# Editing a nanobody against ClpS

The starting design is a 118-residue nanobody that sits against a mostly helical face of ClpS, the ATP-dependent Clp protease adapter protein from Gammaproteobacteria.

Starting nanobody: EVQLVESGGGLVQPGRSLTLSCAASGFTVSDYAMGWYRQAPGKQRELVAAILYGATLYADSVKGRFTISRDNAKNSIYLQMNSLRPEDTALYYCARSGRLGEGGIDVWGQGTQVTVSS

Target: MGKTSDRLDEQHLAEEQVKDAVRPPSMYKVILINDDYTPMEFVIDVLQKFFSYDVERATQLMLRVHYQGKAVCGIYTAEVAETKAVHVNRYARENEHPLLCTLEKA

Predicted complex (target, then binder):
């Protein structure tokens, strides 16, 4: 009902992460960290490419990274979270950006 | 010359509303992430709200009370401040973020004072 343009819908993210939850595995946050060099448009691209956000939601999350220093991009099982972080970091380095994607146990 | 000029500050009682305006010159406001910051005496400057394209971001302390908006025809951004509290007392700054790979704020306005006092 209300506008959510300035925050992530954390309940929606959590629901997307749960697959086969008979005995739920340990979950990890995948986090982007702000830096002074990575272009805003590249961060939006990463969010769309690796986390399947549409452009409006990717831009909102990018604003959170830019202005608040970091943002949770998604919550996944350990193996999936690791794979996403590795792929994002590799993509950033291939494009010569220092963008850092890290993990934090949920 | 790139400039940001804030206006609309003043003294108001708790619970009242104010609208701040920021007129931009020397650049097109819709091309940049734009924000409002505030600084209370003795405190660090903090983000209040930001806007880029159709997306907005708010500090937790102002969510639901403040609204940032942009009027491209007037090359301006605004901050509607409702339900003002004494802790909202601060010097409010309009700010432009750097555009390409540069973090931080590259243009600041001079600020407009908001004082909320009974």
């Amino acid at each position: 009902m209300g506008k959510t343009s300035d925050r992530l819908d954390e309940q929606h993210l959590a629901e997307e992460q749960v697959k086969d939850a008979v005995r739920p595995p340990s979950m990890y946050k995948v986090i982007l960290i702000n830096d002074d060099y990575t272009p805003m448009e590249f961060v939006i691209d990463v969010l769309q490419k690796f986390f399947s956000y549409d452009v409006e939601r990717a831009t909102q999350l990018m604003l959170r990274v830019h202005y608040q220093g970091k943002a949770v991009c998604g919550i996944y099982t350990a193996e999936v979270a690791e794979t996403k972080a590795v792929h994002v970091n590799r993509y950033a380095r291939e494009n010569e950006h220092p963008l850092l994607c890290t993990l934090e146990k949920a | 010359e790139v400039q940001l000029v804030e206006s609309g500050g003043g003294l108001v009682q708790p619970g009242r509303s104010l609208t701040l305006s920021c007129a931009a010159s020397g650049f097109t406001v819709s091309d940049y992430a734009m924000g409002w910051y505030r600084q209370a005496p003795g405190k660090q400057r903090e983000l209040v709200a930001a806007i880029l394209y159709g997306a907005t971001l708010y500090a937790d302390s102002v969510k639901g009370r403040f609204t940032i908006s942009r009027d491209n025809a007037k090359n301006s951004i605004y901050l509607q401040m409702n339900s003002l509290r004494p802790e909202d007392t601060a010097l409010y700054y309009c700010a432009r973020s750097g555009r390409l790979g540069e973090g931080g704020i590259d243009v600041w306005g001079q600020g407009t004072q908001v004082t909320v006092s009974s």

Numbering is sequential along each chain, not by an antibody scheme. Binder A33 in CDR1, Y37 and L47 in the framework, and A50 and L57 in CDR2 gather around target Y67. CDR2 also lies along the helix carrying target T59, Q60 and L63, and reaches target E41. In CDR3, binder S97 hydrogen-bonds to target H66 and Y67, while binder G103 pairs backbones with target D36.

Every structure and outcome here is predicted, and none rests on a measurement. Each step makes an edit to the template, the best design so far, and is compared with it.

## G101Y

Problem: What happens when G101Y puts an aromatic ring on a CDR3 glycine?

Solution: The edit comes out about level in the prediction, so the template keeps glycine. G101 only grazes the target loop from D36 to P39, whereas tyrosine rests against target D36, Y37 and P39. This added contact brings no evident benefit.

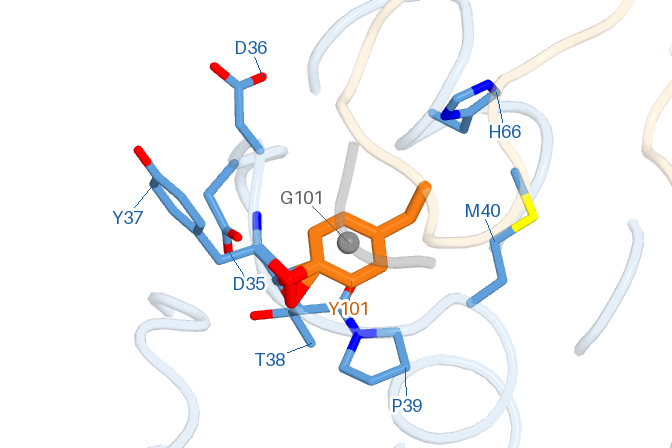
G101Y near target D35 to M40 and H66, with the old binder laid onto the new pose, the old side chain gray, the new one orange and target residues blue. Here and below, any dashes link polar atoms that lie close in one sampled model; only those that persist from model to model count as bonds in the text.

## S97Y

Problem: How does the design fare when S97Y enlarges a serine near the start of CDR3?

Solution: It falls far behind in the prediction, and serine stays. Binder S97 nestles against target H66 and hydrogen-bonds to both H66 and Y67. With tyrosine, the complex cannot be modelled reliably, so its contacts are unknown. The ring may be too large for the space.

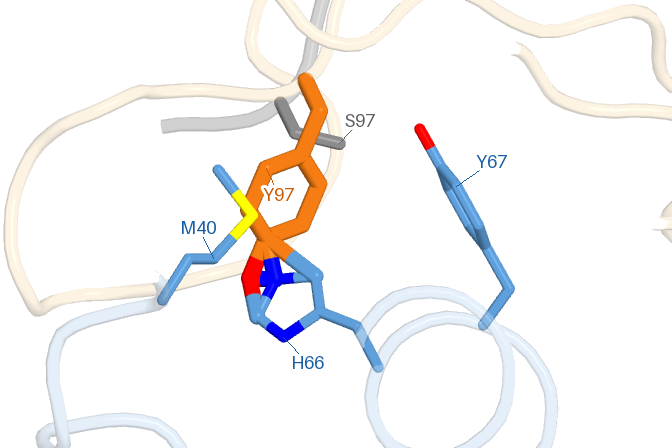
S97Y beside target M40, H66 and Y67.

## S97R

Problem: What does S97R, with its long, charged side chain, do at the same position?

Solution: Arginine comes out behind in the prediction and is dropped. It lies against target M40, H66 and Y67, but a bond to the H66 backbone replaces serine's hydrogen bonds to H66 and Y67. Binder L57 also loses contact with target Y67. Both edits here suggest a site suited to a small polar residue.

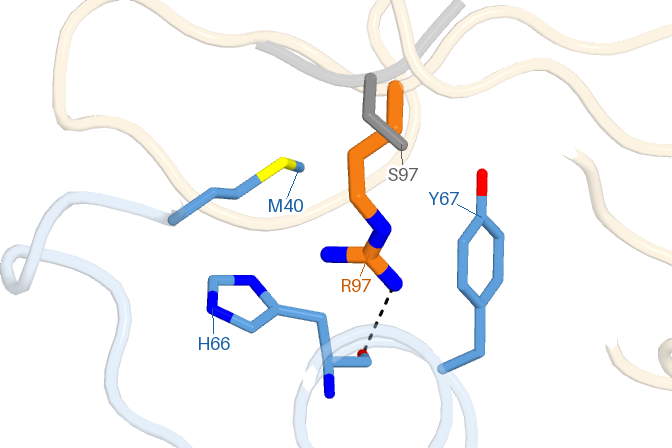
S97R with target M40, H66 and Y67.

## Y53F

Problem: Y53F removes a hydroxyl group in CDR2. What follows?

Solution: The prediction is essentially unchanged, and tyrosine remains. Binder Y53 hydrogen-bonds to target E41, while phenylalanine cannot and merely brushes target T59. That bond seems to be worth little, perhaps because water can satisfy the glutamate about as well.

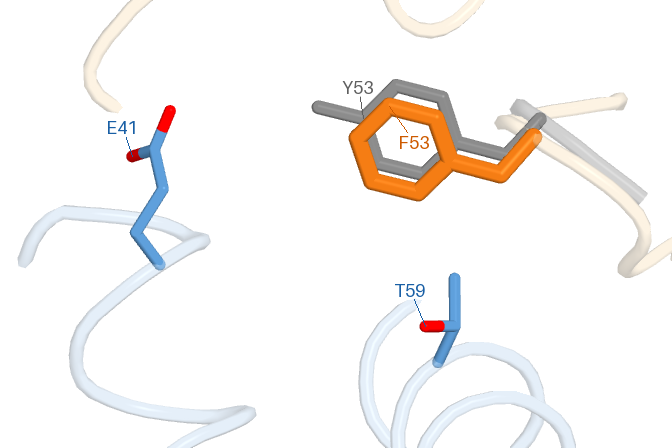
Y53F near target E41 and T59.

## A50M

Problem: Where does A50M, which lengthens a small CDR2 side chain, leave the design?

Solution: Behind the template in the prediction, so alanine is kept. Both residues touch target Y67, but with methionine, binder S97 loses its hydrogen bond and close contact with target H66. The extra bulk probably disturbs the fit nearby.

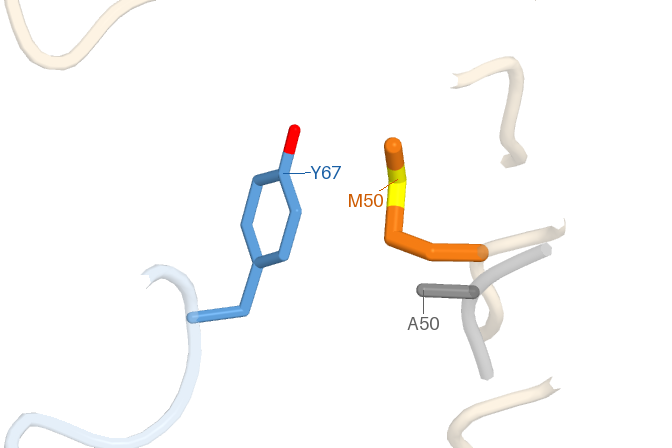
A50M against target Y67.

## E102Y

Problem: What comes of E102Y, an exchange of acid for aromatic in CDR3?

Solution: The two designs finish roughly even in the prediction, and the template stands. Glutamate hardly reaches target D36, and tyrosine only skims target D36 and H66. Neither engages the surface, which may explain why the exchange matters so little.

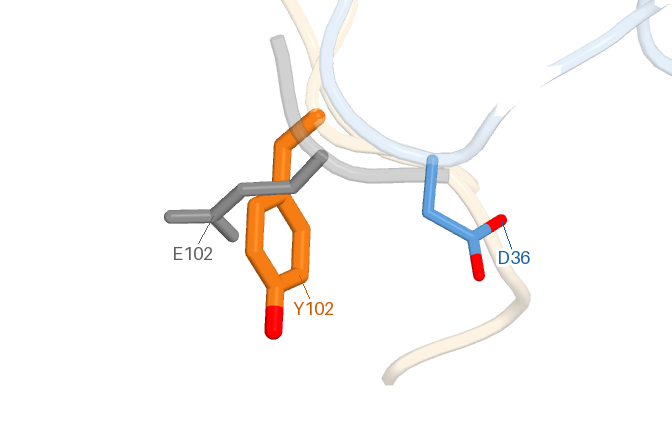
E102Y near target D36.

## R99P

Problem: How does the design respond when R99P places proline in CDR3?

Solution: It comes out ahead in the prediction, and R99P enters the template. Neither arginine nor proline keeps a consistent contact with ClpS, so contacts do not explain the gain. Proline restricts backbone rotation and might favor a useful loop shape.

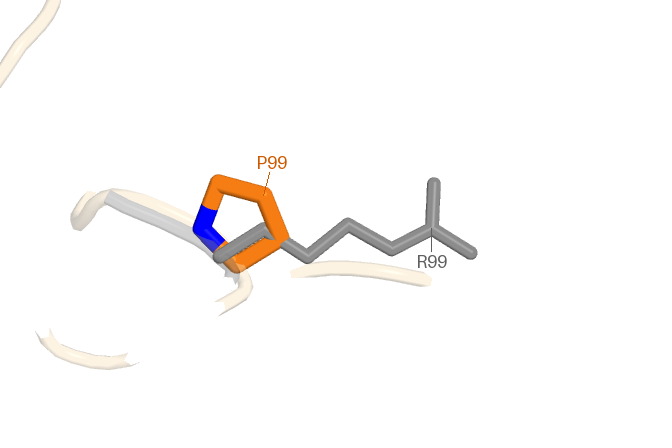
R99P, with no target residue close enough to draw.

## Y53R

Problem: What is the effect of Y53R, which puts a positive charge in CDR2?

Solution: The prediction puts this edit ahead, and it joins R99P in the template. Tyrosine's hydrogen bond to target E41 becomes a salt bridge from arginine. Since removing the hydroxyl makes little difference, the gain likely comes from pairing opposite charges at this acidic spot on the target helix.

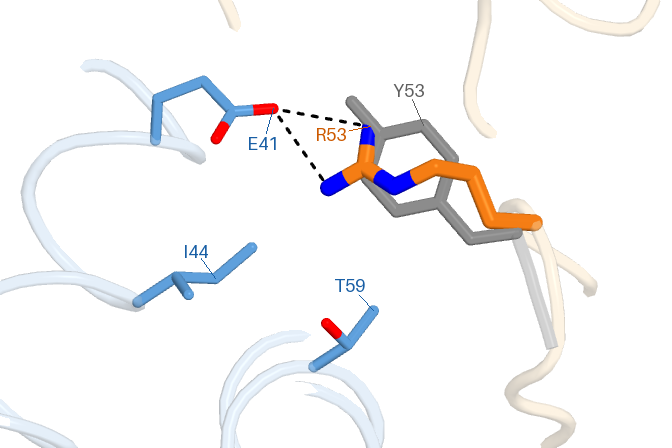
Y53R with target E41, I44 and T59.

## T56M

Problem: T56M trades a CDR2 threonine for a longer, nonpolar residue. How does it compare?

Solution: It is about tied in the prediction and is not carried forward. In the current template, binder T56 hydrogen-bonds to target Q60 through its backbone. Methionine does the same, and its side chain finds no new partner.

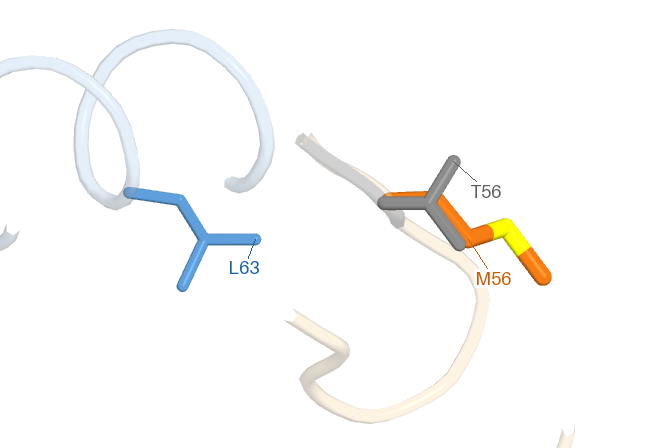
T56M near target L63.

## L57V

Problem: What happens when L57V shortens a hydrophobic side chain in CDR2?

Solution: Valine lands behind in the prediction, so leucine stays. Binder L57 spans target L63, R64, Y67 and Q68, but valine covers only the first two, and binder T56 loses its bond to target Q60. A new backbone bond from binder Y58 to target Q68 and contact between binder L100 and target P39 apparently cannot make up for the shorter reach.

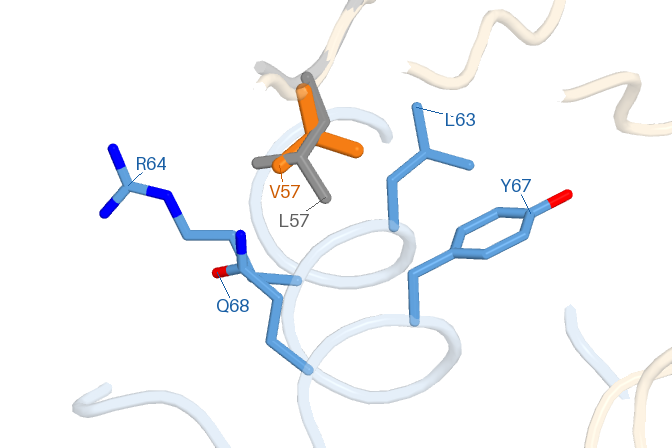
L57V along target L63, R64, Y67 and Q68.

## E102M

Problem: How does E102M, which replaces the CDR3 glutamate with a flexible, nonpolar residue, turn out?

Solution: Methionine comes out ahead in the prediction, and the template becomes Y53R/R99P/E102M. Where glutamate only grazes target D36, methionine settles among target N34, M40, V43, M62, V65 and H66. Its backbone hydrogen-bonds to target N34 and H66 and to the backbone of T38. Binder G103 gains a backbone bond to target H66, though binder A33 loses touch with target Y67.

The residues around methionine form a largely hydrophobic pocket. A slender, uncharged chain plausibly enters where a charged glutamate or a broad tyrosine does not, drawing the loop backbone toward its polar partners.

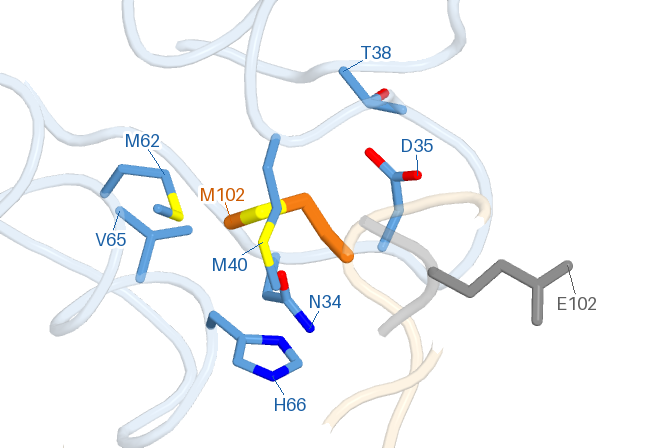
E102M among target N34, D35, T38, M40, M62, V65 and H66.

## G101I

Problem: What does G101I do by adding a branched hydrophobic residue next door in CDR3?

Solution: It puts the design behind in the prediction, and glycine is retained. G101 skims target D36 to M40, whereas isoleucine moves into the pocket, touching target M40, V43, M62 and V65 among others. Binder P99 and L100 gain contacts, but binder M102 loses target M40 and V43 and its backbone bond to T38. The two hydrophobic neighbors appear to compete for one pocket.

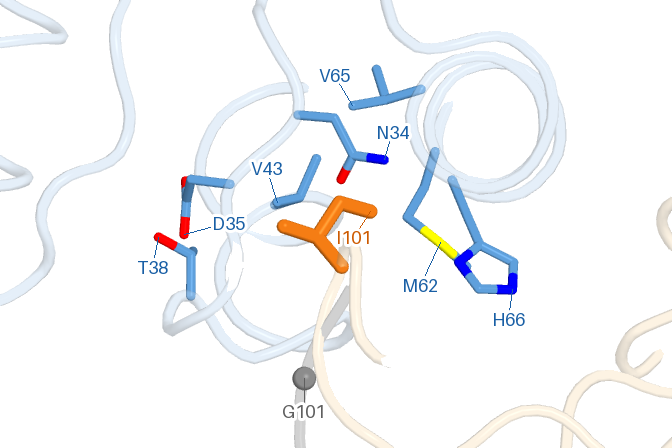
G101I among target N34, D35, T38, V43, M62, V65 and H66, with the old binder laid onto the new pose.

## M102D

Problem: M102D puts a short acidic residue in CDR3. What is the result?

Solution: Aspartate trails the template in the prediction and is set aside. It gives up methionine's pocket contacts, instead touching target D36 and pairing backbones with D35. Binder G101 picks up a backbone bond to target T38, but binder G103 loses its bonds to target D36 and H66. Burying a charge in this pocket is probably too costly.

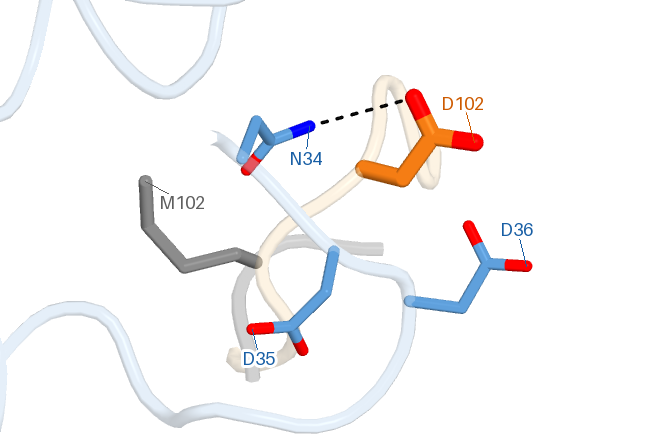
M102D near target N34, D35 and D36, with the old binder laid onto the new pose.

## M102P

Problem: How does a compact nonpolar ring, introduced by M102P, fare at this position?

Solution: Proline comes out behind in the prediction, so methionine remains. Of methionine's partners it keeps only target H66, and binder G103 loses its backbone bond to target D36. Nonpolar character alone seems insufficient, as proline lacks both methionine's reach and a backbone NH to donate a hydrogen bond.

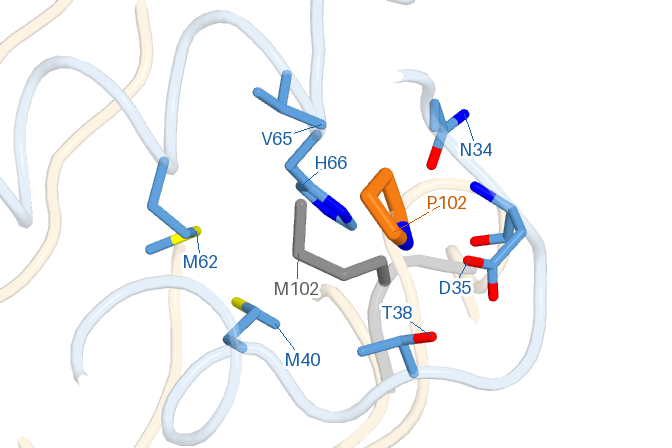
M102P with target N34, D35, T38, M40, M62, V65 and H66.

## R53Y

Problem: What happens when R53Y restores the original CDR2 tyrosine in the current template?

Solution: The reversal falls behind in the prediction, and arginine stays. The salt bridge with target E41 returns to an ordinary hydrogen bond. Charge pairing therefore appears to matter even with binder M102 in the pocket.

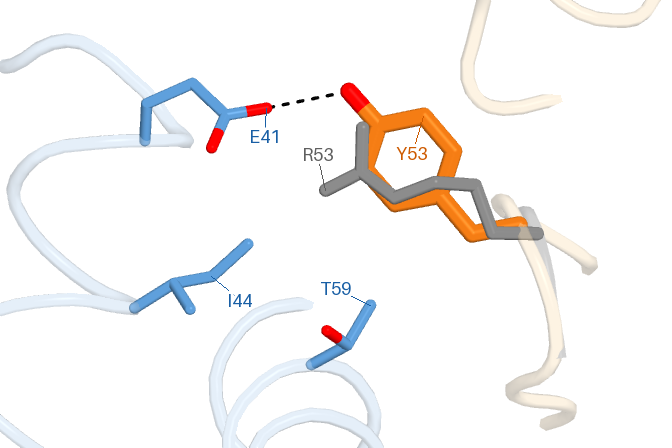
R53Y beside target E41, I44 and T59.

## L100V

Problem: What comes of trimming a CDR3 leucine with L100V?

Solution: The design stays about level in the prediction, and the template keeps leucine. Binder L100 brushes target Y37 and P39, while valine brushes target D36. With so little contact either way, there seems to be little to lose or gain.

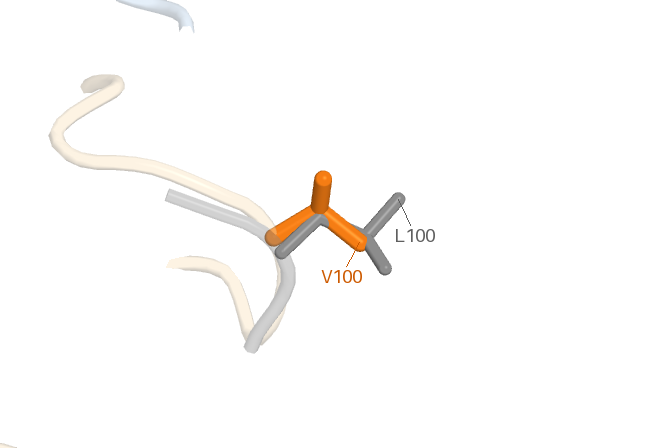
L100V, with no target residue near enough to show.

## G103M

Problem: How does the design fare when G103M replaces a CDR3 glycine with methionine?

Solution: It comes out far behind in the prediction, and glycine is kept. The new side chain touches target M40 and H66, but glycine's backbone bonds to target D36 and H66 vanish. Binder M102 also loses its bonds to target N34 and H66 and its contact with M62, although binder A33 regains target Y67. Glycine probably lets the loop turn tightly enough to seat its neighbor.

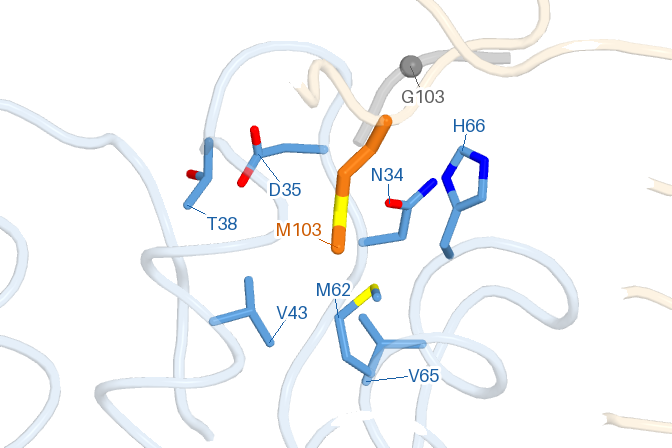
G103M with target N34, D35, T38, V43, M62, V65 and H66.

## T56G

Problem: T56G removes a CDR2 side chain altogether. How does it compare?

Solution: The prediction places it behind, so threonine remains. The backbone bond to target Q60 survives and binder A33 regains target Y67, leaving the loss unexplained by contacts. Since methionine is tolerated here, glycine may simply make the backbone too flexible.

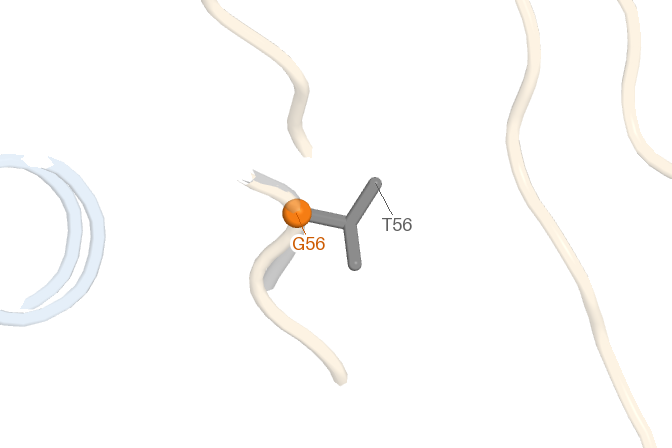
T56G, with no target residue close enough to draw.

## Y53R/R99P/E102M

The best design overall carries Y53R/R99P/E102M. It comes out far ahead of the starting nanobody in the prediction, and its interface is modelled with confidence.

Final nanobody: EVQLVESGGGLVQPGRSLTLSCAASGFTVSDYAMGWYRQAPGKQRELVAAILRGATLYADSVKGRFTISRDNAKNSIYLQMNSLRPEDTALYYCARSGPLGMGGIDVWGQGTQVTVSS

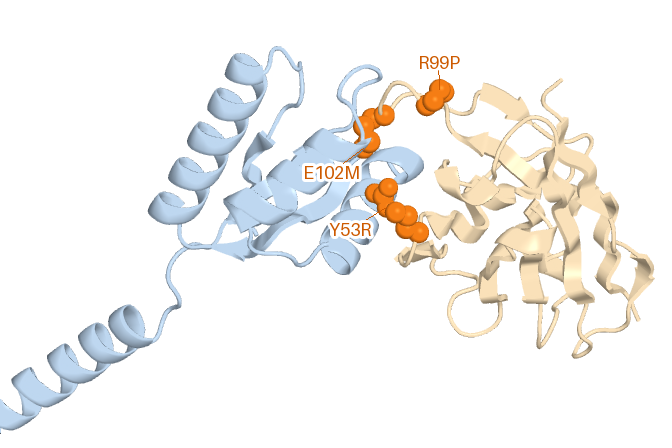
The whole final complex, with the target pale blue, the binder pale orange and the side chains that differ from the start as orange spheres.

## What ClpS wants from a binder

The predictions favor a long, flexible hydrophobic side chain at binder position 102, here methionine, in the pocket lined by target M40, V43, M62 and V65. Glycine on either side appears to help seat it, while backbone hydrogen bonds tie the loop to target N34, D36, T38 and H66. Proline is favored at binder 99 without any lasting target contact.

Elsewhere on the binder, they favor a positive arginine at 53 opposite target E41, leucine's reach at 57 along the target helix, and small residues at 50 and 97 beside target H66 and Y67.

The predicted choices to avoid are bulk at binder 50, 97 or 103, a shorter residue at 57, glycine at 56, an acid or proline at 102, and a residue at 101 that competes for the pocket.